The binder covers a mostly helical surface on a tetratricopeptide repeat protein from Actinomycetes, shown here as what may be a single domain. Leucine, methionine, proline and alanine side chains form nonpolar patches on this surface, with charged residues around them.

The target sequence is: MAIHTAADEYRLAKFHFESKAYSDAARMLEGVLTEEPANLAVRLLLARSYYHSAQLSRAEAELRRILDAAPAEDYARLMLGRTLERQGRPEEARPHLRLTAAMTGEDI

The binder, an 83-residue miniprotein, starts as: PKFSFRQKIEILLAAYEENRREMAAFIAAGQAPKDPAKLNAYEIEERIAILLLPVYTTRLIAFIAAGGSGDDVEEEEEEAEEI

Backbone model:
């Protein structure tokens, strides 16, 4: 019985994310990562879900895992900087935000 | 604005050099013992810039090998700017 494949679960998680049900999206994406632990797109959406549901330490952990595997993922680095800022750690955020701005040409 | 592969490398090198100048001035002004967290931030930024340079260089080489030009902008899927 093919009730929930990883792809089906990811699609439903995206629906929850787009509906701003971020805690629900996060729970589903954790399940998807059990099946696809190396899928960075899934991990990024999980980090975004944690960020928007104020689970900032969990967001930070996932973003660091993304950057360990893909150091030049500019969006993940921007999010890491933003996550650290929300945690009240501006000096730790600074290197990530400065390099992201330099690489994208966007202000912080 | 989007940057070409070559421009991204130039920007990264400029950011690396600026960070090194700022760190050297910070140390020369005697600030490092007074604000070790900021010294650490300069050191982390330097390490990240060093890490990124070969990644961007490898991307440029791969893109040229596939028939591109270092002056081309990589086509990217448009993403939401929301975090």
């Amino acid at each position: 019985m093919a009730i929930h494949t990883a792809a089906d679960e990811y699609r439903l998680a995206k629906f929850h994310f787009e509906s701003k049900a971020y805690s629900d999206a996060a729970r589903m994406l954790e399940g998807v990562l059990t099946e696809e632990p190396a899928n960075l797109a899934v991990r990024l959406l999980l980090a975004r879900s944690y960020y928007h549901s104020a689970q900032l330490s969990r967001a930070e952990a996932e973003l660091r895992r993304i950057l360990d595997a893909a150091p030049a993922e500019d969006y993940a680095r921007l999010m890491l900087g933003r996550t650290l800022e929300r945690q009240g750690r501006p000096e730790e955020a600074r290197p990530h935000l400065r390099l992201t701005a330099a690489m994208t040409g966007e202000d912080i | 604005p989007k940057f070409s592969f070559r421009q991204k490398i130039e920007i990264l090198l400029a950011a690396y050099e600026e960070n090194r100048r700022e760190m050297a001035a910070f140390i020369a002004a005697g600030q490092a013992p007074k604000d070790p967290a900021k010294l650490n931030a300069y050191e982390i930024e330097e390490r990240i810039a060093i890490l990124l340079l070969p990644v961007y260089t490898t991307r440029l080489i791969a893109f040229i090998a596939a028939g591109g030009s270092g002056d081309d902008v990589e086509e990217e899927e448009e993403e939401a700017e929301e975090i």

Every structure and every verdict on binding here comes from computation, not measurement. Each mutant carries one substitution and is compared with the working design, the best binder up to that point.

Changing Q to M at position 31 decreases predicted affinity. This binder residue lies in a loop, and neither the polar glutamine nor the nonpolar methionine keeps steady contact with the target. The contacts do not explain the loss, and Q31 stays.

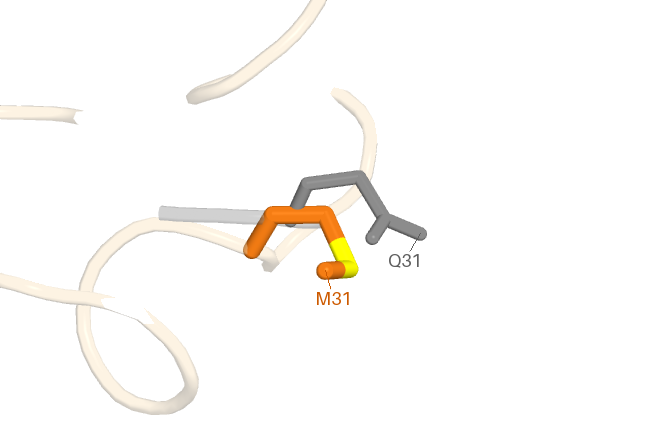
Q to M at position 31, with no target residue near enough to draw; close-ups show the old side chain in gray, the new in orange and target residues in blue. Here and below, any dashes link polar atoms that lie close in one sampled model; the text counts only contacts that most of the models share.

With L to W at position 12, the modelled interface deteriorates sharply. The leucine, in the binder's first helix, rests against target M103, a natural pairing of nonpolar side chains. With tryptophan, the binder can no longer be placed reliably. The ring is also hydrophobic, but may be too large and rigid for the space.

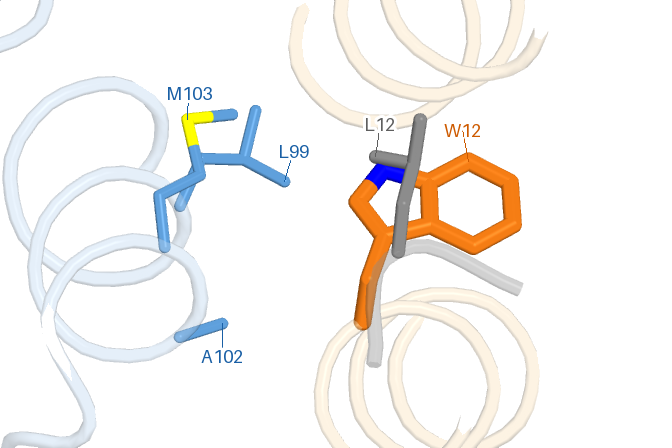
L to W at position 12, with target L99, A102 and M103.

R to L at position 59 brings a large decrease in predicted affinity. The arginine, in the binder's second helix, only grazes target A72, yet the leucine mutant has no dependable binding arrangement. So faint a contact does not account for the result, although the arginine might support the binder's own structure or charge balance.

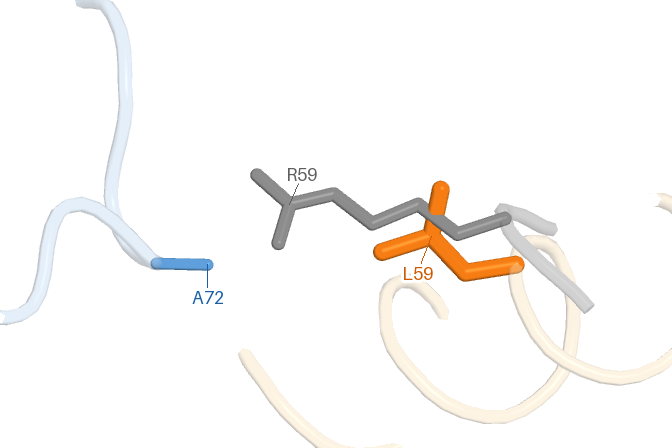
R to L at position 59, with target A72.

Predicted affinity falls steeply with I to F at position 48. The isoleucine extends from the second helix to meet target L99, and with phenylalanine the placement of the binder becomes uncertain. Both residues are nonpolar, so shape is the likelier problem: a flat ring may not fit where a branched chain does.

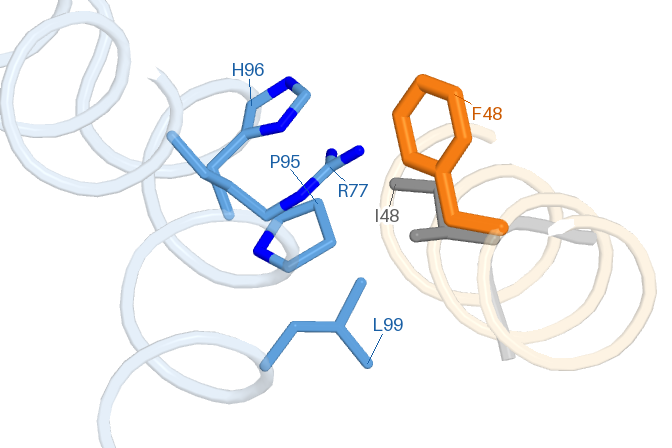
I to F at position 48, with target R77, P95, H96 and L99.

The mutant with E to K at position 45 has a far poorer modelled interface. This second-helix glutamate lies against target P95, R98 and L99, and forms a salt bridge, a pairing of opposite charges, with R98. The lysine mutant finds no convincing position on the target. Losing the bridge probably matters, and a positive charge beside R98 could add repulsion.

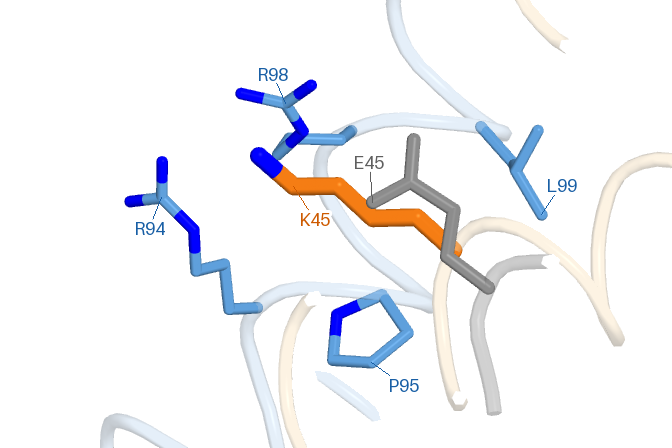
E to K at position 45, overlaid on the earlier design's pose, with target R94, P95, R98 and L99.

Substituting A to G at position 41 greatly decreases predicted affinity. The alanine's methyl group sits against the ring of target P95, and without it no reliable complex emerges. Glycine removes that small contact and also favors helices less than alanine does, so it may loosen the second helix as well.

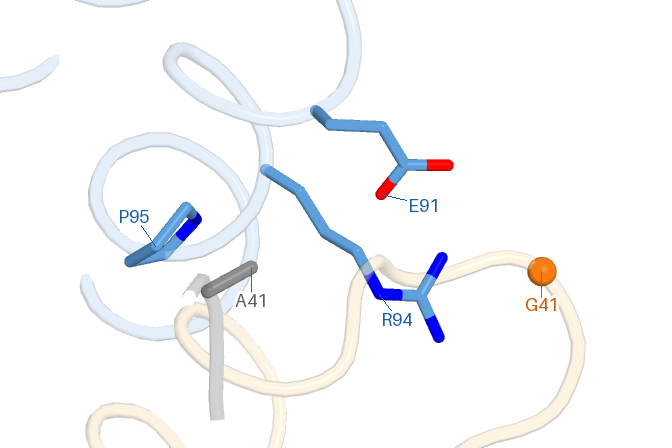
A to G at position 41, overlaid on the earlier design's pose, with target E91, R94 and P95.

For K to I at position 8, the modelled interface deteriorates severely. The lysine, in the first helix, leans on target M103, while the isoleucine mutant cannot be positioned with confidence. Lysine has a flexible hydrocarbon stem that can lie along a methionine. The shorter, branched isoleucine may be unable to imitate it, and it also removes a charge.

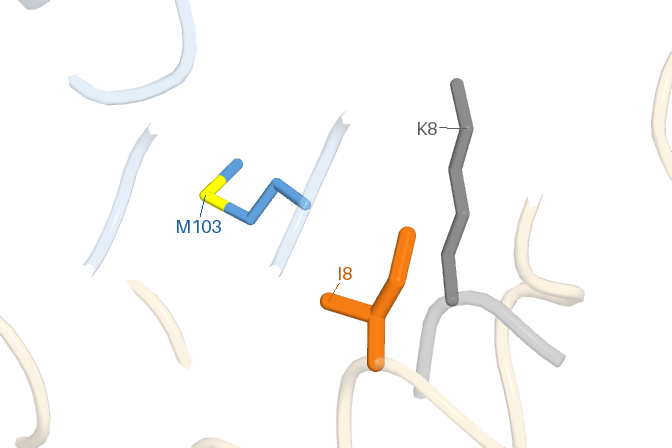
K to I at position 8, with target M103.

L to Q at position 12 decreases predicted affinity by a wide margin. Glutamine puts a polar amide where leucine meets target M103, and the binding arrangement becomes doubtful. Together with the tryptophan mutant, this suggests that the position needs both nonpolar character and moderate size.

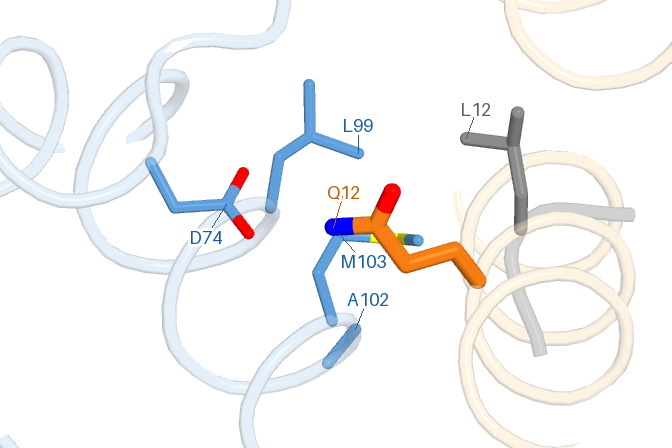
L to Q at position 12, overlaid on the earlier design's pose, with target D74, L99, A102 and M103.

When the substitution is L to M at position 52, predicted affinity drops heavily. The leucine, in the second helix, covers P71 and A72 in a target loop, and methionine leaves the binder without a trustworthy placement. Although the exchange is chemically mild, an unbranched, more flexible chain may fill this spot less snugly. None of the substitutions so far is kept.

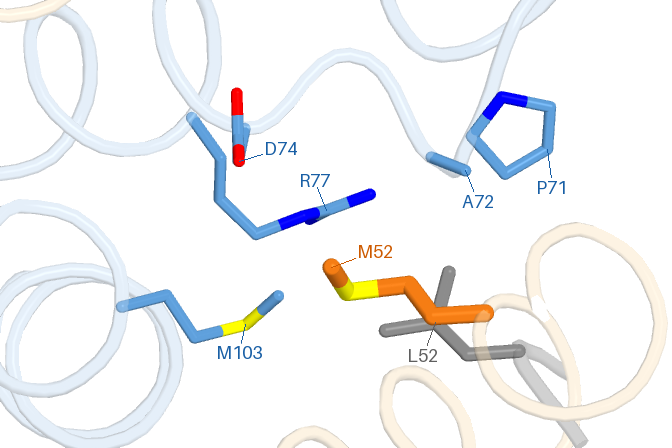
L to M at position 52, with target P71, A72, D74, R77 and M103.

With K to R at position 38, predicted affinity increases. The lysine, in the second helix, sits close to target R94, which shares its positive charge. Arginine is still near that charge, but it also lies against both R94 and target E91, and forms a salt bridge with E91. Its longer reach and broad, flat tip plausibly gain enough to outweigh the repulsion. R38 enters the working design.

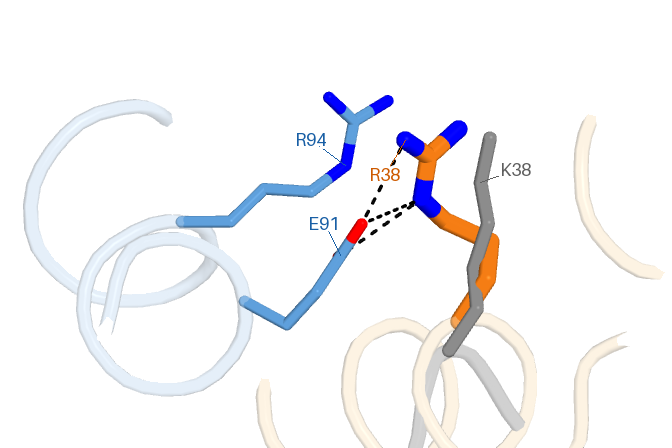
K to R at position 38, with target E91 and R94.

Going from R to Y at position 38 makes the modelled interface much worse. Tyrosine offers a flat surface but no positive charge to pair with target E91, and the mutant has no well-defined place on the target. Size and flatness alone do not appear to replace arginine.

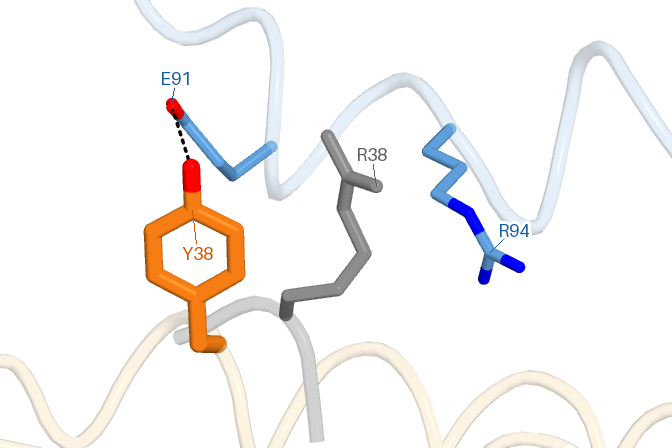
R to Y at position 38, with target E91 and R94.

A to F at position 15 leaves predicted affinity essentially unchanged. The alanine, in the first helix, only brushes target L99 and A102, whereas phenylalanine settles against target R98 and L99. Elsewhere, binder P1 gains contact with target G105 and binder L52 with L99, but binder E45 loses touch with L99 and binder Y56 loses a hydrogen bond to target D74. The gains and losses seem to cancel, and A15 stays.

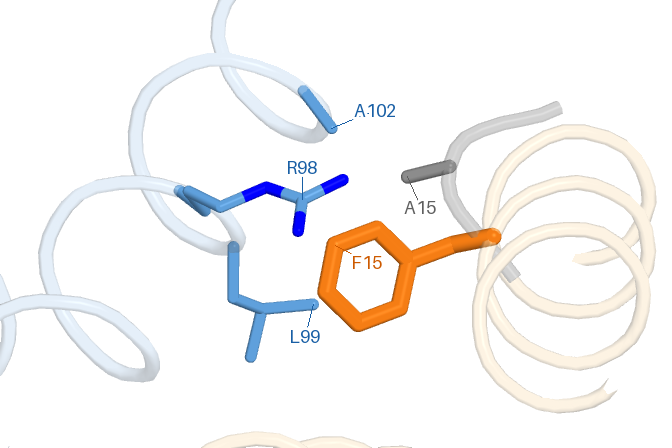
A to F at position 15, with target R98, L99 and A102.

A large decrease in predicted affinity follows R to Q at position 38. Glutamine can make hydrogen bonds but cannot reproduce the salt bridge to target E91, and the predicted complex becomes unreliable. Both neutral residues tried here fare badly, which suggests that a positive charge is useful and that arginine presents it better than lysine.

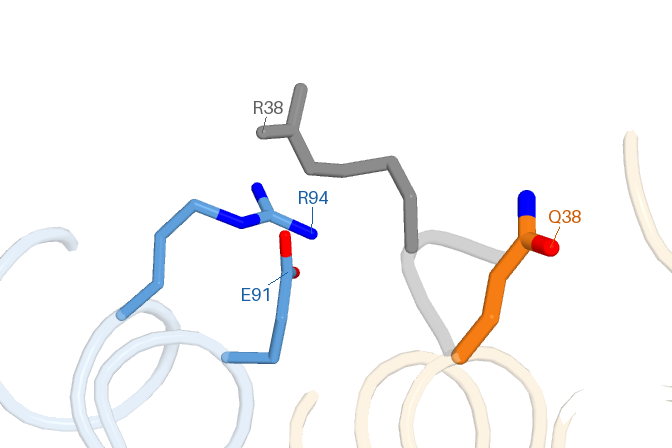
R to Q at position 38, with target E91 and R94.

The modelled interface deteriorates greatly with E to A at position 45. Alanine still touches target P95, but gives up the contacts with R98 and L99, including the salt bridge, and the binder shifts. Binder L12 moves from target M103 to A102, binder A15 and E18 meet R98, and binder D35 and A37 draw away from target E91. Since alanine introduces no opposing charge, repulsion is not needed for a large loss at this position. The glutamate's own charge and length probably help hold the binder in place.

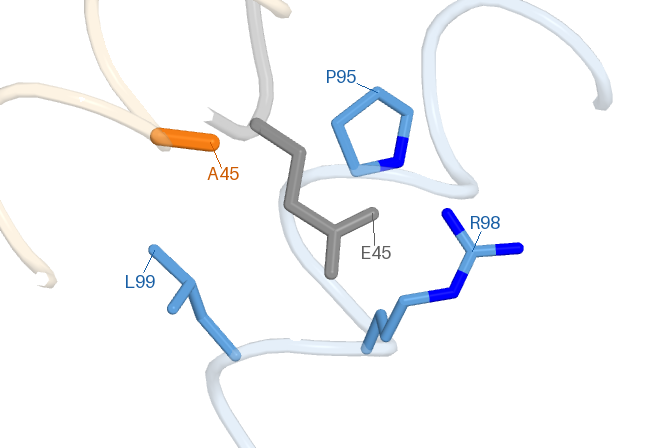
E to A at position 45, with target P95, R98 and L99.

A to L at position 80 increases predicted affinity. The position lies in the loop that ends the binder, and at this stage neither residue holds steady contact with the target. The larger side chain might influence how this tail lies, but the contacts give no explanation. L80 joins R38 in the working design.

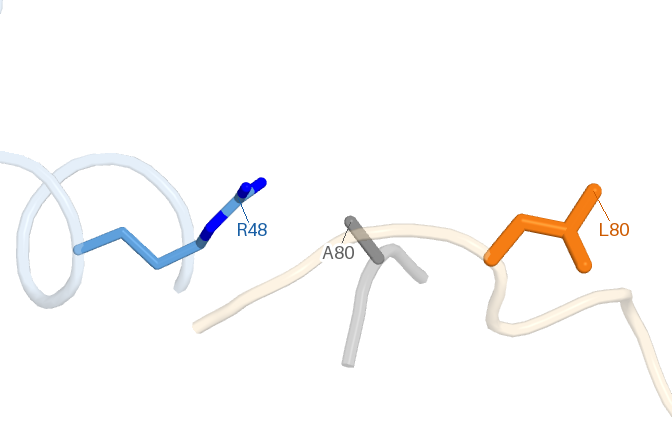
A to L at position 80, with target R48.

Predicted affinity decreases sharply with A to V at position 41. Valine adds branching where alanine meets target P95, and the binder's placement becomes unclear. Glycine is smaller and valine larger, yet both fare badly. The site may have room for just a methyl group, or it may depend on alanine's stronger preference for helices.

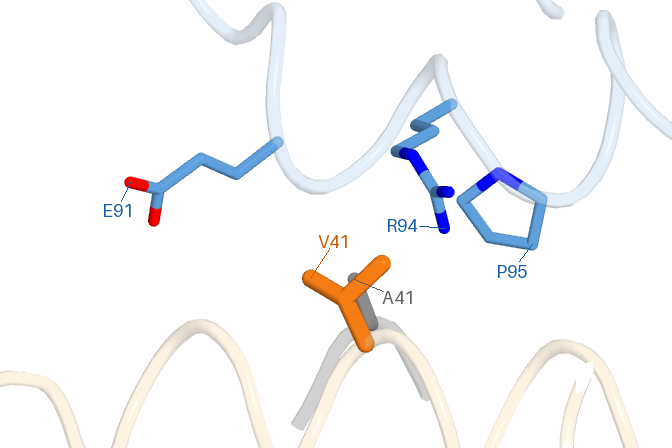
A to V at position 41, with target E91, R94 and P95.

With E to P at position 81, the modelled interface improves. The glutamate, in the binder's tail, lies against target R48 and forms a salt bridge with it. Proline gives that up and rests against target Y75 instead. Proline rings often sit well on aromatic rings, and a stiffer backbone may also help order the tail, so a salt bridge is not always the better option. P81 is carried forward.

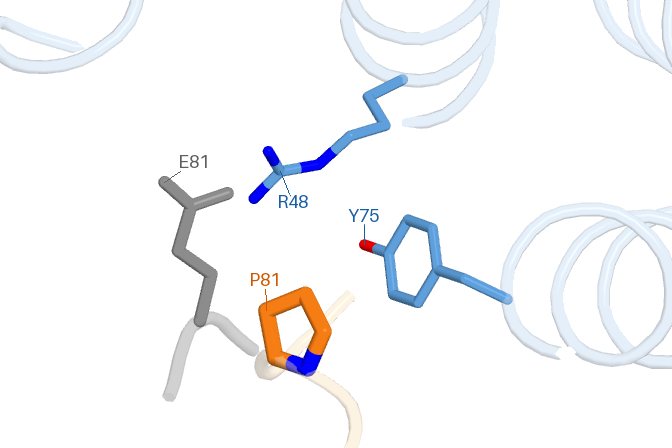
E to P at position 81, with target R48 and Y75.

I to F at position 83 makes no appreciable difference to predicted affinity. The isoleucine, at the binder's C-terminus, nestles among target Y51, L78, M79 and R82, with a backbone hydrogen bond to target H52. Phenylalanine keeps those side-chain contacts and adds target Y75, while the backbone bond switches to target R48. This patch seems to accept either hydrophobic shape, and I83 stays.

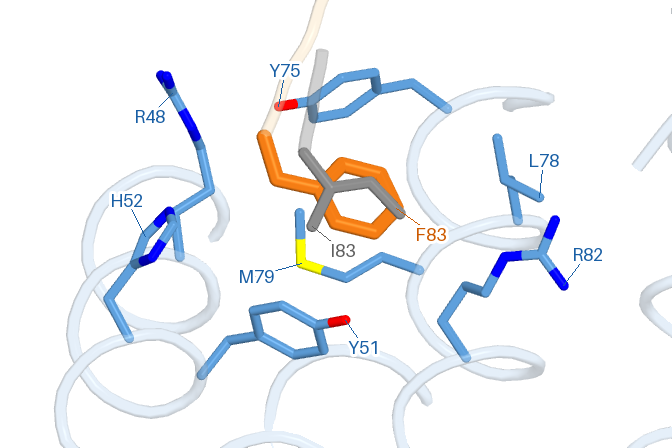
I to F at position 83, with target R48, Y51, H52, Y75, L78, M79 and R82.

The best design combines K to R at position 38, A to L at position 80 and E to P at position 81. Its sequence is: PKFSFRQKIEILLAAYEENRREMAAFIAAGQAPKDPARLNAYEIEERIAILLLPVYTTRLIAFIAAGGSGDDVEEEEEELPEI

Its predicted affinity is far higher than that of the starting binder, and its interface is modelled with confidence. In this complex, binder L80 does reach the target, lying against D74, Y75 and T104, and the backbone of binder E82 forms hydrogen bonds with target R48 and Y75.

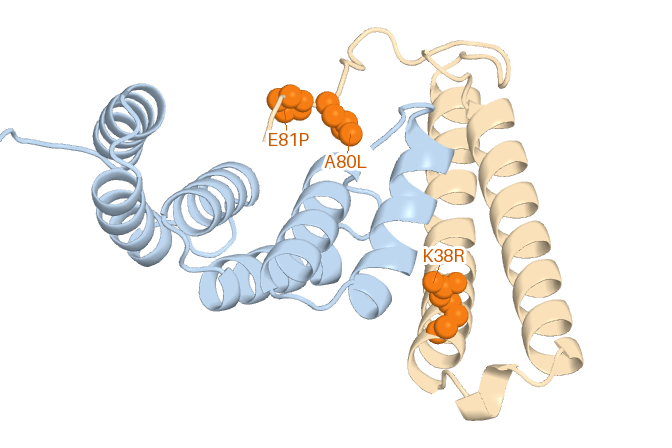
The final complex, with the target in pale blue, the binder in pale orange and the side chains that differ from the start as orange spheres.

For this target, the predictions favor closely fitted nonpolar side chains on the binder's helices: L12 against target M103, A41 against P95, I48 against L99, and L52 against P71 and A72. Around them, they favor a glutamate at binder position 45 for target R98 and an arginine at position 38 for target E91, with K8 and R59 left in place. In the binder's tail, they favor leucine at 80, proline at 81 beside target Y75, and a sizeable hydrophobic residue at 83, either isoleucine or phenylalanine. They argue against aromatic rings at 12 and 48, a polar residue at 12, methionine at 52, shrinking or enlarging A41, and removing the charge at 38 or 45.